Reading an antibody interface with a RelE/StbE family toxin

The target is a bacterial RelE/StbE family addiction module toxin: MNYRVLVADEAISDIFGLVQYIHTELCNPDAAEKLYHNLNREVKNMGDFPLKFADSGIKYRGYLIHKKVYEFYLIFYIINSEKQEVYVLRIIKDLMNWRKILNGTKVYYFSSYNQ

The starting binder is an antibody Fv: VH: EVQLVESGGGLVQPGGSLRLSCAASGFDFRWFEMNWVRQAPGKGLEWVGEINNKFYDYTTHYAESVKGRFTISRDDSKNSLYLQMNSLKTEDTAVYYCARIPKLTLDLEGVKAESIPWGQGTTVTVSS VL: DIVMTQTPLSLSVTPGQPASISCKSSQSVQHSDDISLLNWVLQKPGQSPQRLIYEASNRYSGVPDRFSGSGSGTDFTLKISRVEAEDVGVYYCMQVYGLPTFGQGTKLEIK

Structure prediction before any mutation:
Amino acid sequence: MNYRVLVADEAISDIFGLVQYIHTELCNPDAAEKLYHNLNREVKNMGDFPLKFADSGIKYRGYLIHKKVYEFYLIFYIINSEKQEVYVLRIIKDLMNWRKILNGTKVYYFSSYNQ
Amino acid sequence: EVQLVESGGGLVQPGGSLRLSCAASGFDFRWFEMNWVRQAPGKGLEWVGEINNKFYDYTTHYAESVKGRFTISRDDSKNSLYLQMNSLKTEDTAVYYCARIPKLTLDLEGVKAESIPWGQGTTVTVSS
Amino acid sequence: DIVMTQTPLSLSVTPGQPASISCKSSQSVQHSDDISLLNWVLQKPGQSPQRLIYEASNRYSGVPDRFSGSGSGTDFTLKISRVEAEDVGVYYCMQVYGLPTFGQGTKLEIK
Repeated sequence: MNYRVLVADEAISDIFGLVQYIHTELCNPDAAEKLYHNLNREVKNMGDFPLKFADSGIKYRGYLIHKKVYEFYLIFYIINSEKQEVYVLRIIKDLMNWRKILNGTKVYYFSSYNQ
Repeated sequence: EVQLVESGGGLVQPGGSLRLSCAASGFDFRWFEMNWVRQAPGKGLEWVGEINNKFYDYTTHYAESVKGRFTISRDDSKNSLYLQMNSLKTEDTAVYYCARIPKLTLDLEGVKAESIPWGQGTTVTVSS
Repeated sequence: DIVMTQTPLSLSVTPGQPASISCKSSQSVQHSDDISLLNWVLQKPGQSPQRLIYEASNRYSGVPDRFSGSGSGTDFTLKISRVEAEDVGVYYCMQVYGLPTFGQGTKLEIK
């Protein structure tokens, strides 16, 4: 069953921050464009078999947070099985202190889940 | 500090055109859906339309009352939101606000969400 | 479009007394069992709108405890436990389940 994907404003900001770093600081606009399209596709496809990528065993304030590895990035998300929805929370480069980043984010906004 | 500043209002005749602007600051404008809301004199608030961010391909939606006549656009490099109004009618007379309108909010730590301010508005008057 | 109907359209309240405003939607605005996509907004005289409540019952930061929201599905209520002079203005409910729509507004005045 294909789950509906809702992407938090924070995760969208993460994508563009990662892309902007490559474009501007590494001066590589072609790689930045490729990363944007690849991350965009991966995130929008998170509804395809969301349980296939077994959870990390991490719970945060009563929510079971799942972690999907994509290249050098971790995509953090929550599954609402009753609504068949996936909520993508953050996209963080592997090897960063993602536990601290997740603990520091207290509210997630979803401005664009409209059909 | 988050600020939204509308401009471009004025007096225009029915059938005319006008373009409104909204300058955003204090947040990363690029990542957010933006909205126009209007208020006719002595009347309530009416949503006019929305434009999504680049991640959602800048898709737009409009209230039925303005569809086909109004066009929302944005320039992320200038932190600016625009409303192009064509074929104006007297009922389009209103104060026009730009705003962020979050839809779903998940409070993972029991911390109250921060209020996101509206702009001050810009007045459009359509009269003969 | 989802039609939002507020009652009453006008309230006149003695300071210190409670106030209650009803908002009904023409169809469910329920996102999940626990989340209704219903907001409350206040416009004080001569000011831009300001946010009070999100998801039917959650106060935004800085909103006084005397404001409370309740309801789910199609029926919602905003209550002010003790009205103060600064609460004067027009209160709007707004749904964001579909394309955003507002109720007609409820004007709150002090007797």

Binder residues carry H: for the heavy chain or L: for the light chain, and target residues have no prefix. Numbering is sequential along each chain. Every structure and outcome here comes from computation, with nothing measured.

CDR-H1 and CDR-H2 meet a helical face of the toxin around Ile12, Phe16 and Asn40. CDR-H3 pairs its backbone with the stretch from Lys106 to Phe110, and CDR-L1 lies beside Glu82, Lys83, Glu85 and Tyr87.

In CDR-H2, H:Phe55 nestles among Val7, Ile12, Ile15, Phe16, Asn40, Val43 and Lys44. Could H:F55H boost affinity for the target? No, predicted binding falls far below that of the start. Histidine keeps only Ile12 and Phe16, and new polar contacts in other loops do not compensate. Its smaller, more polar ring probably suits this largely hydrophobic pocket poorly.

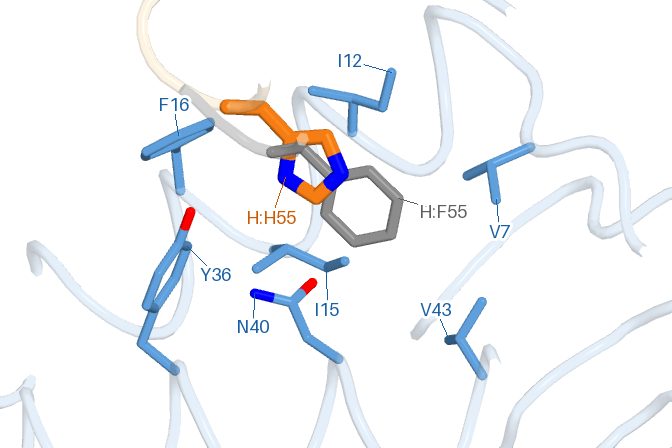
H:F55H is shown with the old side chain in gray, the new one in orange, and target residues including Ile12, Phe16 and Val43 in blue. Only one of the repeated predictions is pictured each time, with dashes for its possible hydrogen bonds; the text goes by what most predictions agree on, which may be fewer bonds.

In CDR-H3, H:Leu106 rests against Tyr87 and Phe110 while its backbone pairs with Tyr108. Does H:L106Y favor binding or disfavor it? The prediction strongly disfavors it. The complex cannot be modelled reliably, so the new contacts are unknown. One possibility is that tyrosine is too bulky for the space between the target's rings.

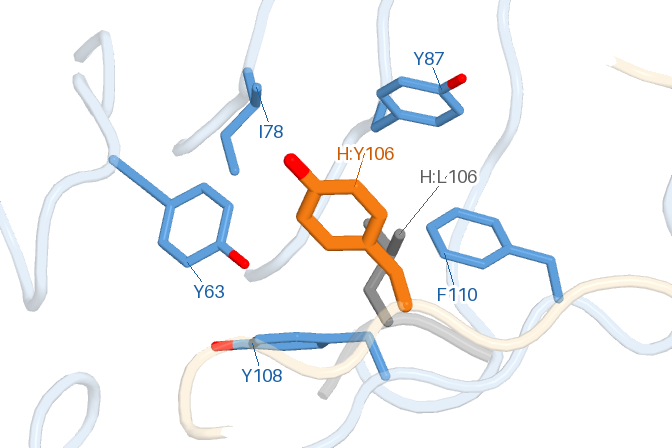
H:L106Y is shown with the target's Tyr63, Tyr87, Tyr108 and Phe110.

Return to H:Phe55, which spans the pocket from Val7 to Val43 and Lys44. Which direction does predicted binding move with H:F55L? Steeply downward. Leucine reaches only Val7, Ile12 and Asn40. Taken with histidine, this suggests that the pocket needs a side chain that is both large and nonpolar.

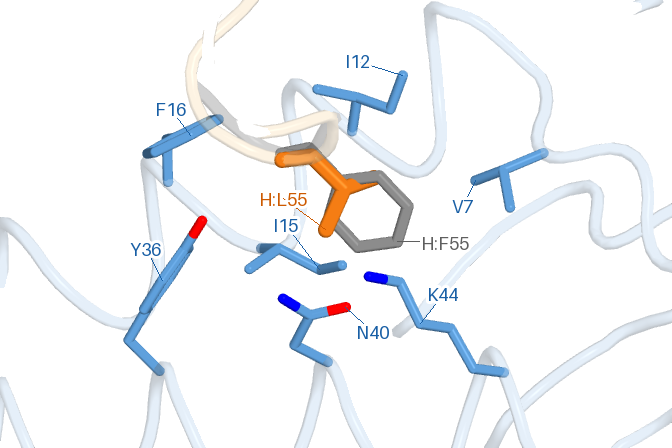
H:F55L appears among the target's Val7, Ile12, Phe16 and Asn40.

H:Asp107 in CDR-H3 only grazes Tyr63, Lys106 and Val107. With H:D107P, does the binder become less sticky toward the target? No, it is predicted to become stickier, and this becomes the best design so far. Proline lies against Val107 and makes a backbone hydrogen bond to Arg61, while H:Leu106 gains contacts with Tyr60 and Arg61. Proline restricts the backbone, which may hold the loop in a shape that fits the target's strand.

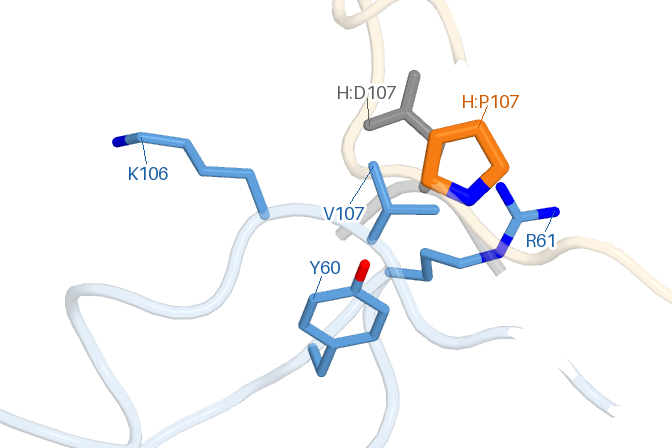
H:D107P is shown beside the target's Tyr60, Arg61, Lys106 and Val107.

L:Asp33 in CDR-L1 places its negative charge near that of Glu82. What effect does L:D33N have on affinity? Predicted affinity decreases, so aspartate stays. Asparagine replaces the apparent repulsion with a hydrogen bond to Glu82, which looks helpful; the contacts do not explain the loss.

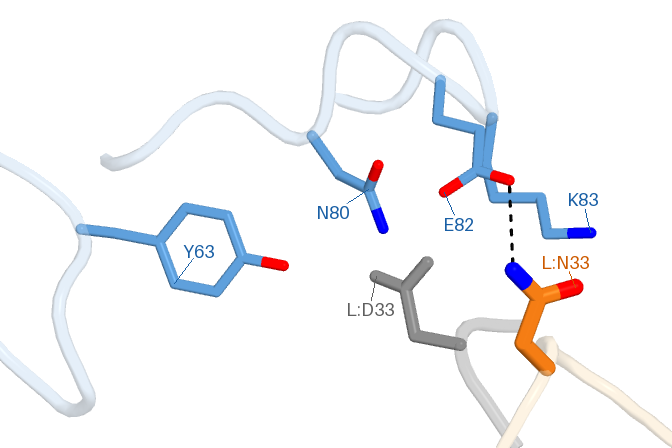
L:D33N appears with the target's Asn80, Glu82 and Lys83.

H:Asn53 in CDR-H2 is only just within reach of Ile12 and Ser112. Relative to the best design so far, would H:N53F be expected to raise or lower binding? Lower it, most likely. The ring settles against Ile12, but H:Arg30 loses contact with Phe16. The added bulk may disturb the neighboring loop more than the new packing is worth.

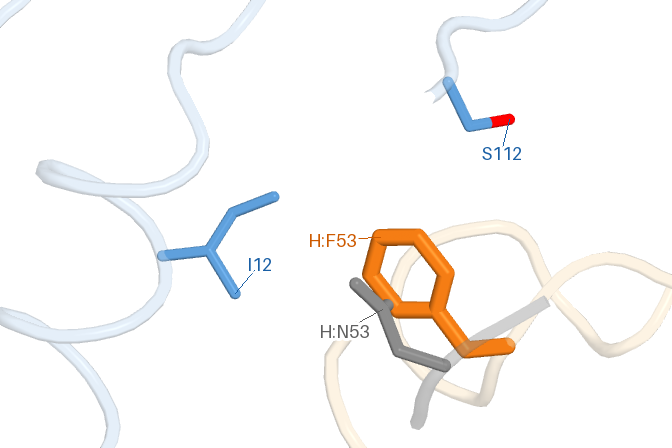
H:N53F is shown with the target's Ile12 and Ser112.

L:Ser32 in CDR-L1 leans on Lys83. Could L:S32G boost affinity? No, it is predicted to reduce binding. Glycine holds no lasting contact with the target, although L:Asp34 picks up a salt bridge to Lys83. Lost packing and a more flexible loop plausibly outweigh that gain.

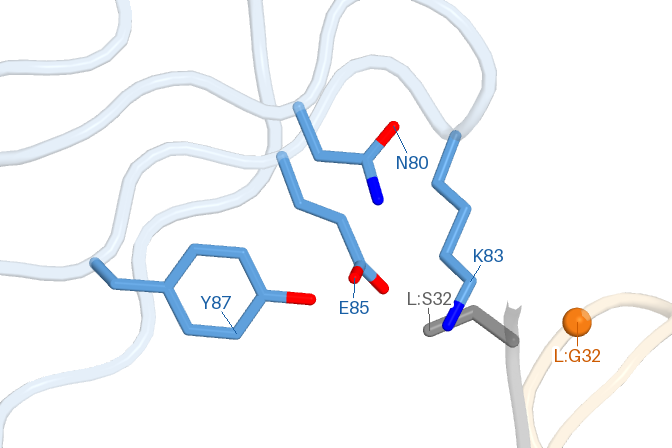
L:S32G appears near the target's Lys83, Glu85 and Tyr87.

H:Thr59 in CDR-H2 merely brushes Asn114. Does H:T59N favor binding or disfavor it? Neither, the prediction suggests, and threonine stays. Asparagine finds no stable partner on the target, so the position seems too peripheral for this exchange to matter.

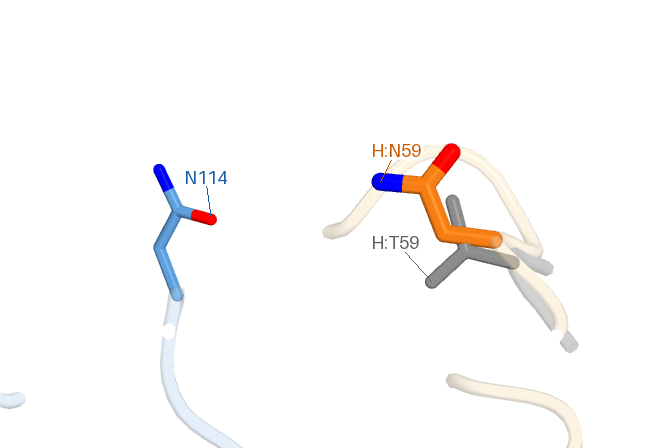
H:T59N is shown with the target's Asn114.

H:Ala113 in CDR-H3 sits against Tyr109. Which direction does predicted binding move with H:A113V? Upward, and the edit joins H:D107P in the best design so far. Valine keeps the same partner, while H:Glu114 loses its backbone hydrogen bond to Tyr109. No new contact accounts for the gain, though the branched side chain may cover the aromatic ring more fully.

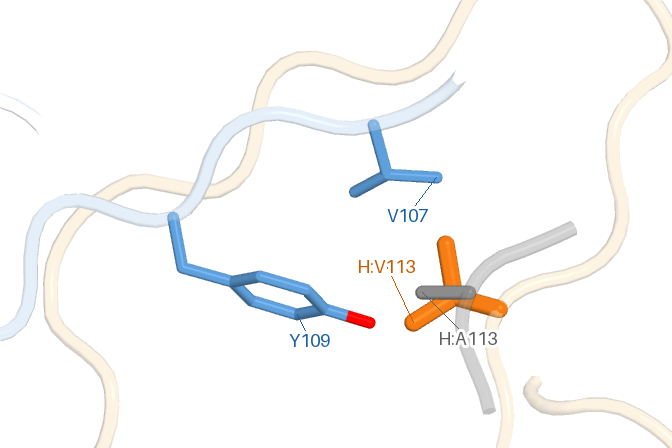
H:A113V appears beside the target's Val107 and Tyr109.

H:Tyr56 in CDR-H2 touches Ser112. With H:Y56F, does the binder become less sticky? No, it is predicted to be about equally sticky, and the edit is not kept. Without its hydroxyl, the ring also reaches Val7, Ile12, Tyr113 and Asn114, and H:Asp57 forms a salt bridge with Lys44. These additions bring no evident benefit, a reminder that a broader footprint need not make a better design.

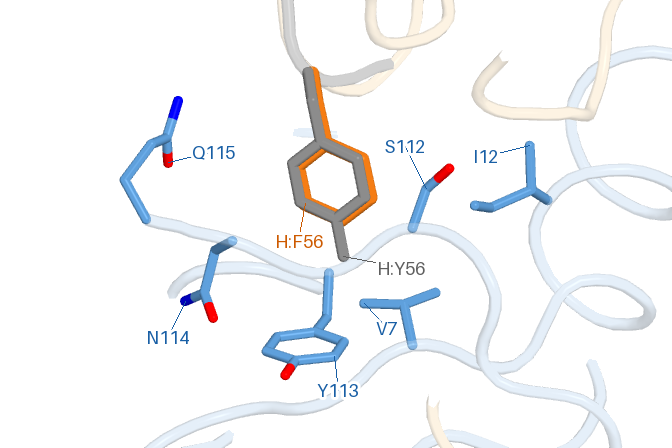
H:Y56F is shown among the target's Val7, Ile12, Ser112, Tyr113 and Asn114.

H:Phe32 in CDR-H1 lies against Asp9. What effect does H:F32Q have on affinity? None is discernible in the prediction, so phenylalanine remains. Glutamine only skims Asp9 and Ser111, and L:His31 loses its hydrogen bond to Glu85. A nonpolar ring against a carboxylate probably contributes little to begin with.

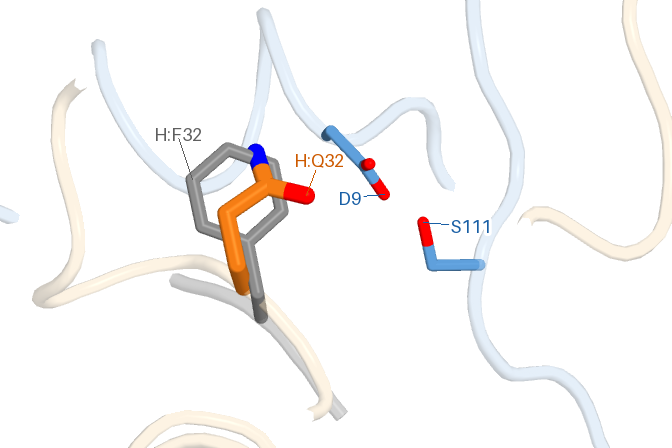
H:F32Q appears with the target's Asp9 and Ser111.

H:Leu104 in CDR-H3 fits against Tyr87 and Phe110 and pairs with the backbone of Phe110. Would H:L104Y be expected to raise or lower binding relative to the best design so far? Lower it, and by a wide margin. Tyrosine keeps those contacts, but H:Lys103 loses its backbone pairing with Phe110, and L:His31 its hydrogen bond to Tyr87. The larger ring seems to fit at its neighbors' expense.

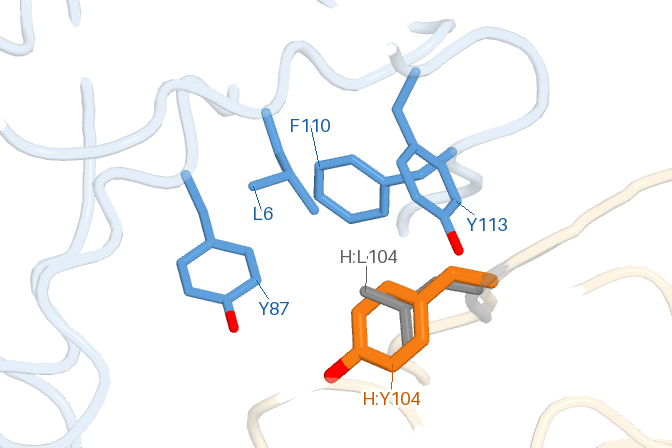
H:L104Y is shown with the target's Leu6, Tyr87, Phe110 and Tyr113.

H:Pro107 contacts Val107 and hydrogen bonds to Arg61 through its backbone. With H:Val113 now in place, could H:P107D boost affinity? No, predicted binding drops sharply, and proline stays. Aspartate still touches Val107, but the bond to Arg61 disappears, as does the one from H:Leu106 to Tyr60. Both bonds come and go with proline, supporting the idea that it organizes this loop.

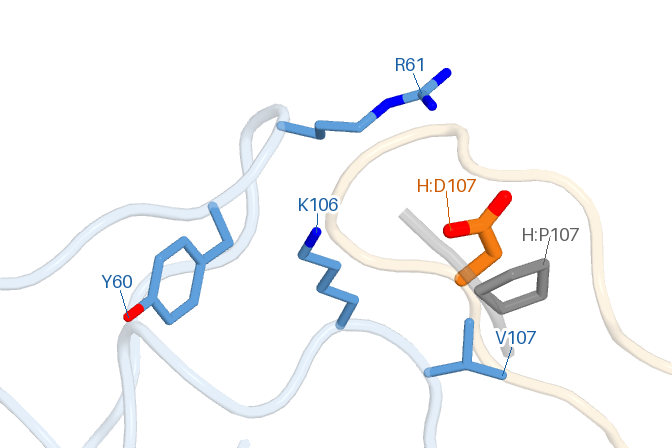
H:P107D appears beside the target's Tyr60, Arg61 and Val107.

L:Asp33 still sits near the similarly charged Glu82. Does L:D33Y favor binding or disfavor it? Neither, it seems from the prediction, and the edit is set aside. Tyrosine lies against Tyr63, Asn80 and Tyr87, while the hydrogen bond to Glu85 passes from L:His31 to L:Ser32. Since neither neutral replacement helps, the nearby negative charges are probably no great burden.

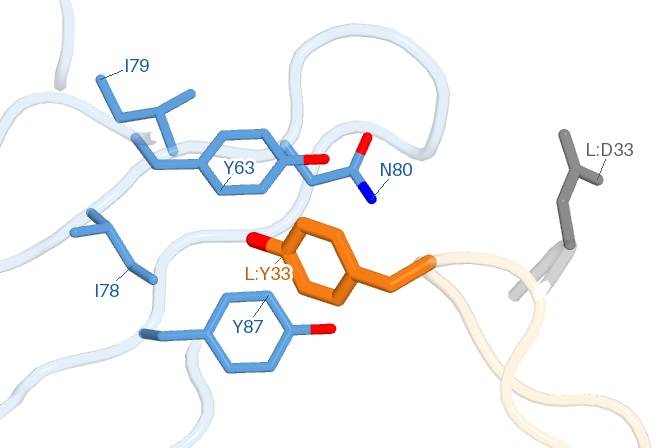
L:D33Y is shown near the target's Tyr63, Asn80 and Tyr87, with the old binder overlaid on the new pose.

Consider H:Leu104 again, against the rings of Tyr87 and Phe110. Which direction does predicted binding move with H:L104K? Downward. Lysine retains Tyr87 and the backbone pairing but no longer packs against Phe110, and L:His31 loses its hydrogen bonds to Glu85 and Tyr87. Lysine's hydrocarbon stem may partly stand in for leucine, while its charged tip suits the aromatic patch poorly.

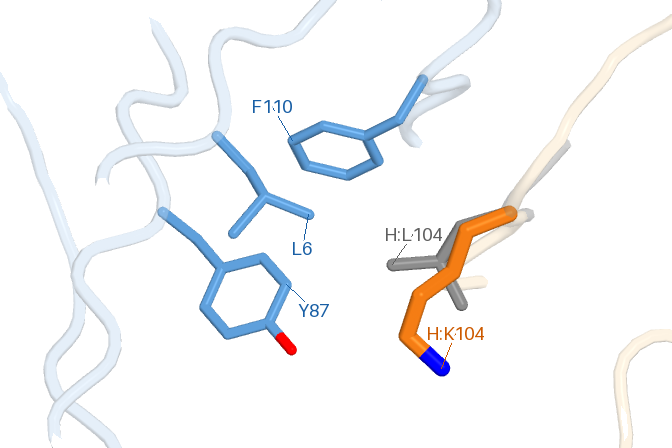
H:L104K appears with the target's Leu6, Tyr87 and Phe110.

The same H:Leu104 holds Phe110 through both side chain and backbone. With H:L104P, does the binder become less sticky? Yes, it is predicted to be far less sticky. Proline keeps a backbone bond to Phe110 and touches Tyr113, but gives up the packing against Tyr87 and Phe110, and L:His31 again loses its bonds to Glu85 and Tyr87. Proline is probably too short for this patch, and its rigidity may strain the paired strand.

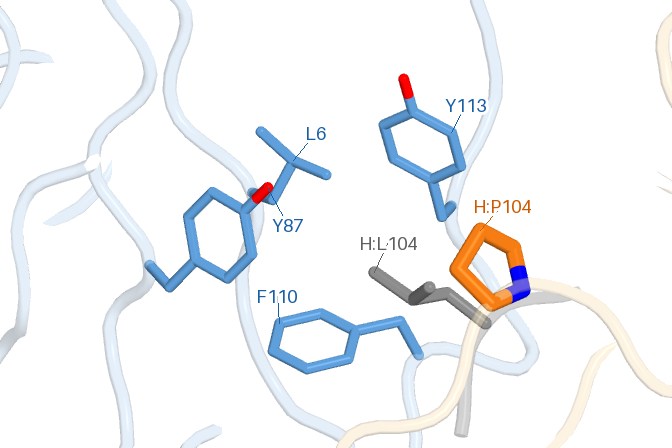
H:L104P is shown among the target's Tyr87, Phe110 and Tyr113.

H:Trp31 in CDR-H1 covers Ile12, Ser13 and Phe16 and hydrogen bonds to Ser13. What effect does H:W31A have on affinity? Predicted affinity increases, and the edit is kept. Alanine still touches Ile12 and Ser13, while H:Asp28 now hydrogen bonds to Ser13 and H:Arg30 rests against Phe16. Removing the bulky indole may let the loop settle on the helix, with neighbors taking over its contacts.

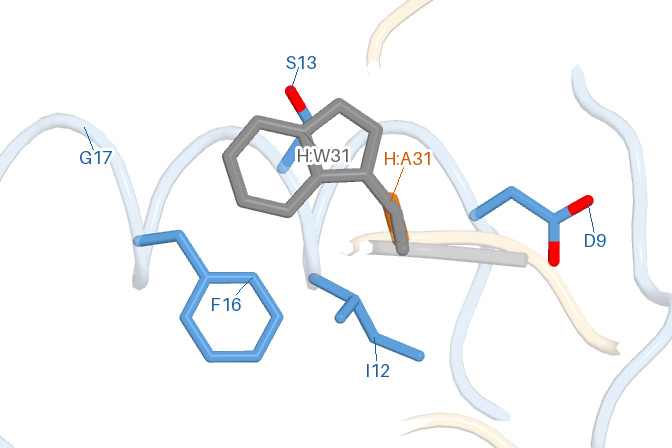
H:W31A appears beside the target's Ile12, Ser13 and Phe16.

The best design overall combines H:W31A, H:D107P and H:A113V and is predicted to bind far better than the start: VH: EVQLVESGGGLVQPGGSLRLSCAASGFDFRAFEMNWVRQAPGKGLEWVGEINNKFYDYTTHYAESVKGRFTISRDDSKNSLYLQMNSLKTEDTAVYYCARIPKLTLPLEGVKVESIPWGQGTTVTVSS VL: DIVMTQTPLSLSVTPGQPASISCKSSQSVQHSDDISLLNWVLQKPGQSPQRLIYEASNRYSGVPDRFSGSGSGTDFTLKISRVEAEDVGVYYCMQVYGLPTFGQGTKLEIK

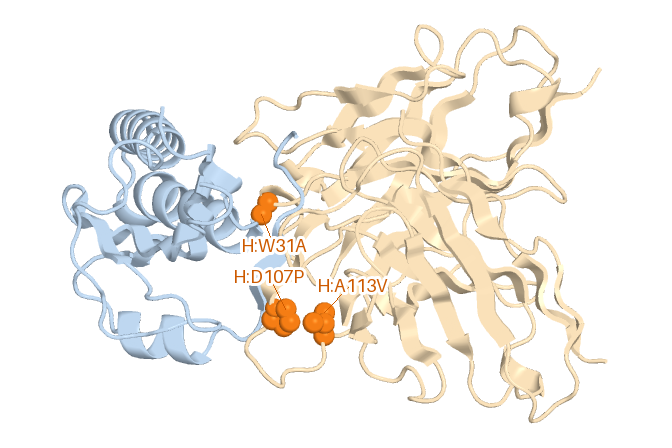
The whole final complex shows the target in pale blue, the binder in pale orange, and the side chains changed by H:W31A, H:D107P and H:A113V as orange spheres.

What, then, does this target want from a binder? The predictions favor nonpolar anchors of closely matched size: phenylalanine at H:55 in the pocket lined by Val7, Ile12, Ile15 and Val43, and leucines at H:104 and H:106 on the patch formed by Tyr87 and Phe110. Along the backbone pairing of CDR-H3, they favor proline over aspartate at H:107, and valine over alanine at H:113 against Tyr109. At H:31, facing the helix, small alanine does better than tryptophan.

The predictions argue against a smaller or more polar residue at H:55, tyrosine in place of either anchoring leucine, and lysine or proline at H:104. They also disfavor phenylalanine at H:53, glycine at L:32 and asparagine at L:33, while the exchanges tried at H:32, H:56 and H:59, and tyrosine at L:33, make little difference. Overall, they favor side chains that fill the hydrophobic sites while leaving room for neighboring residues to keep their own contacts.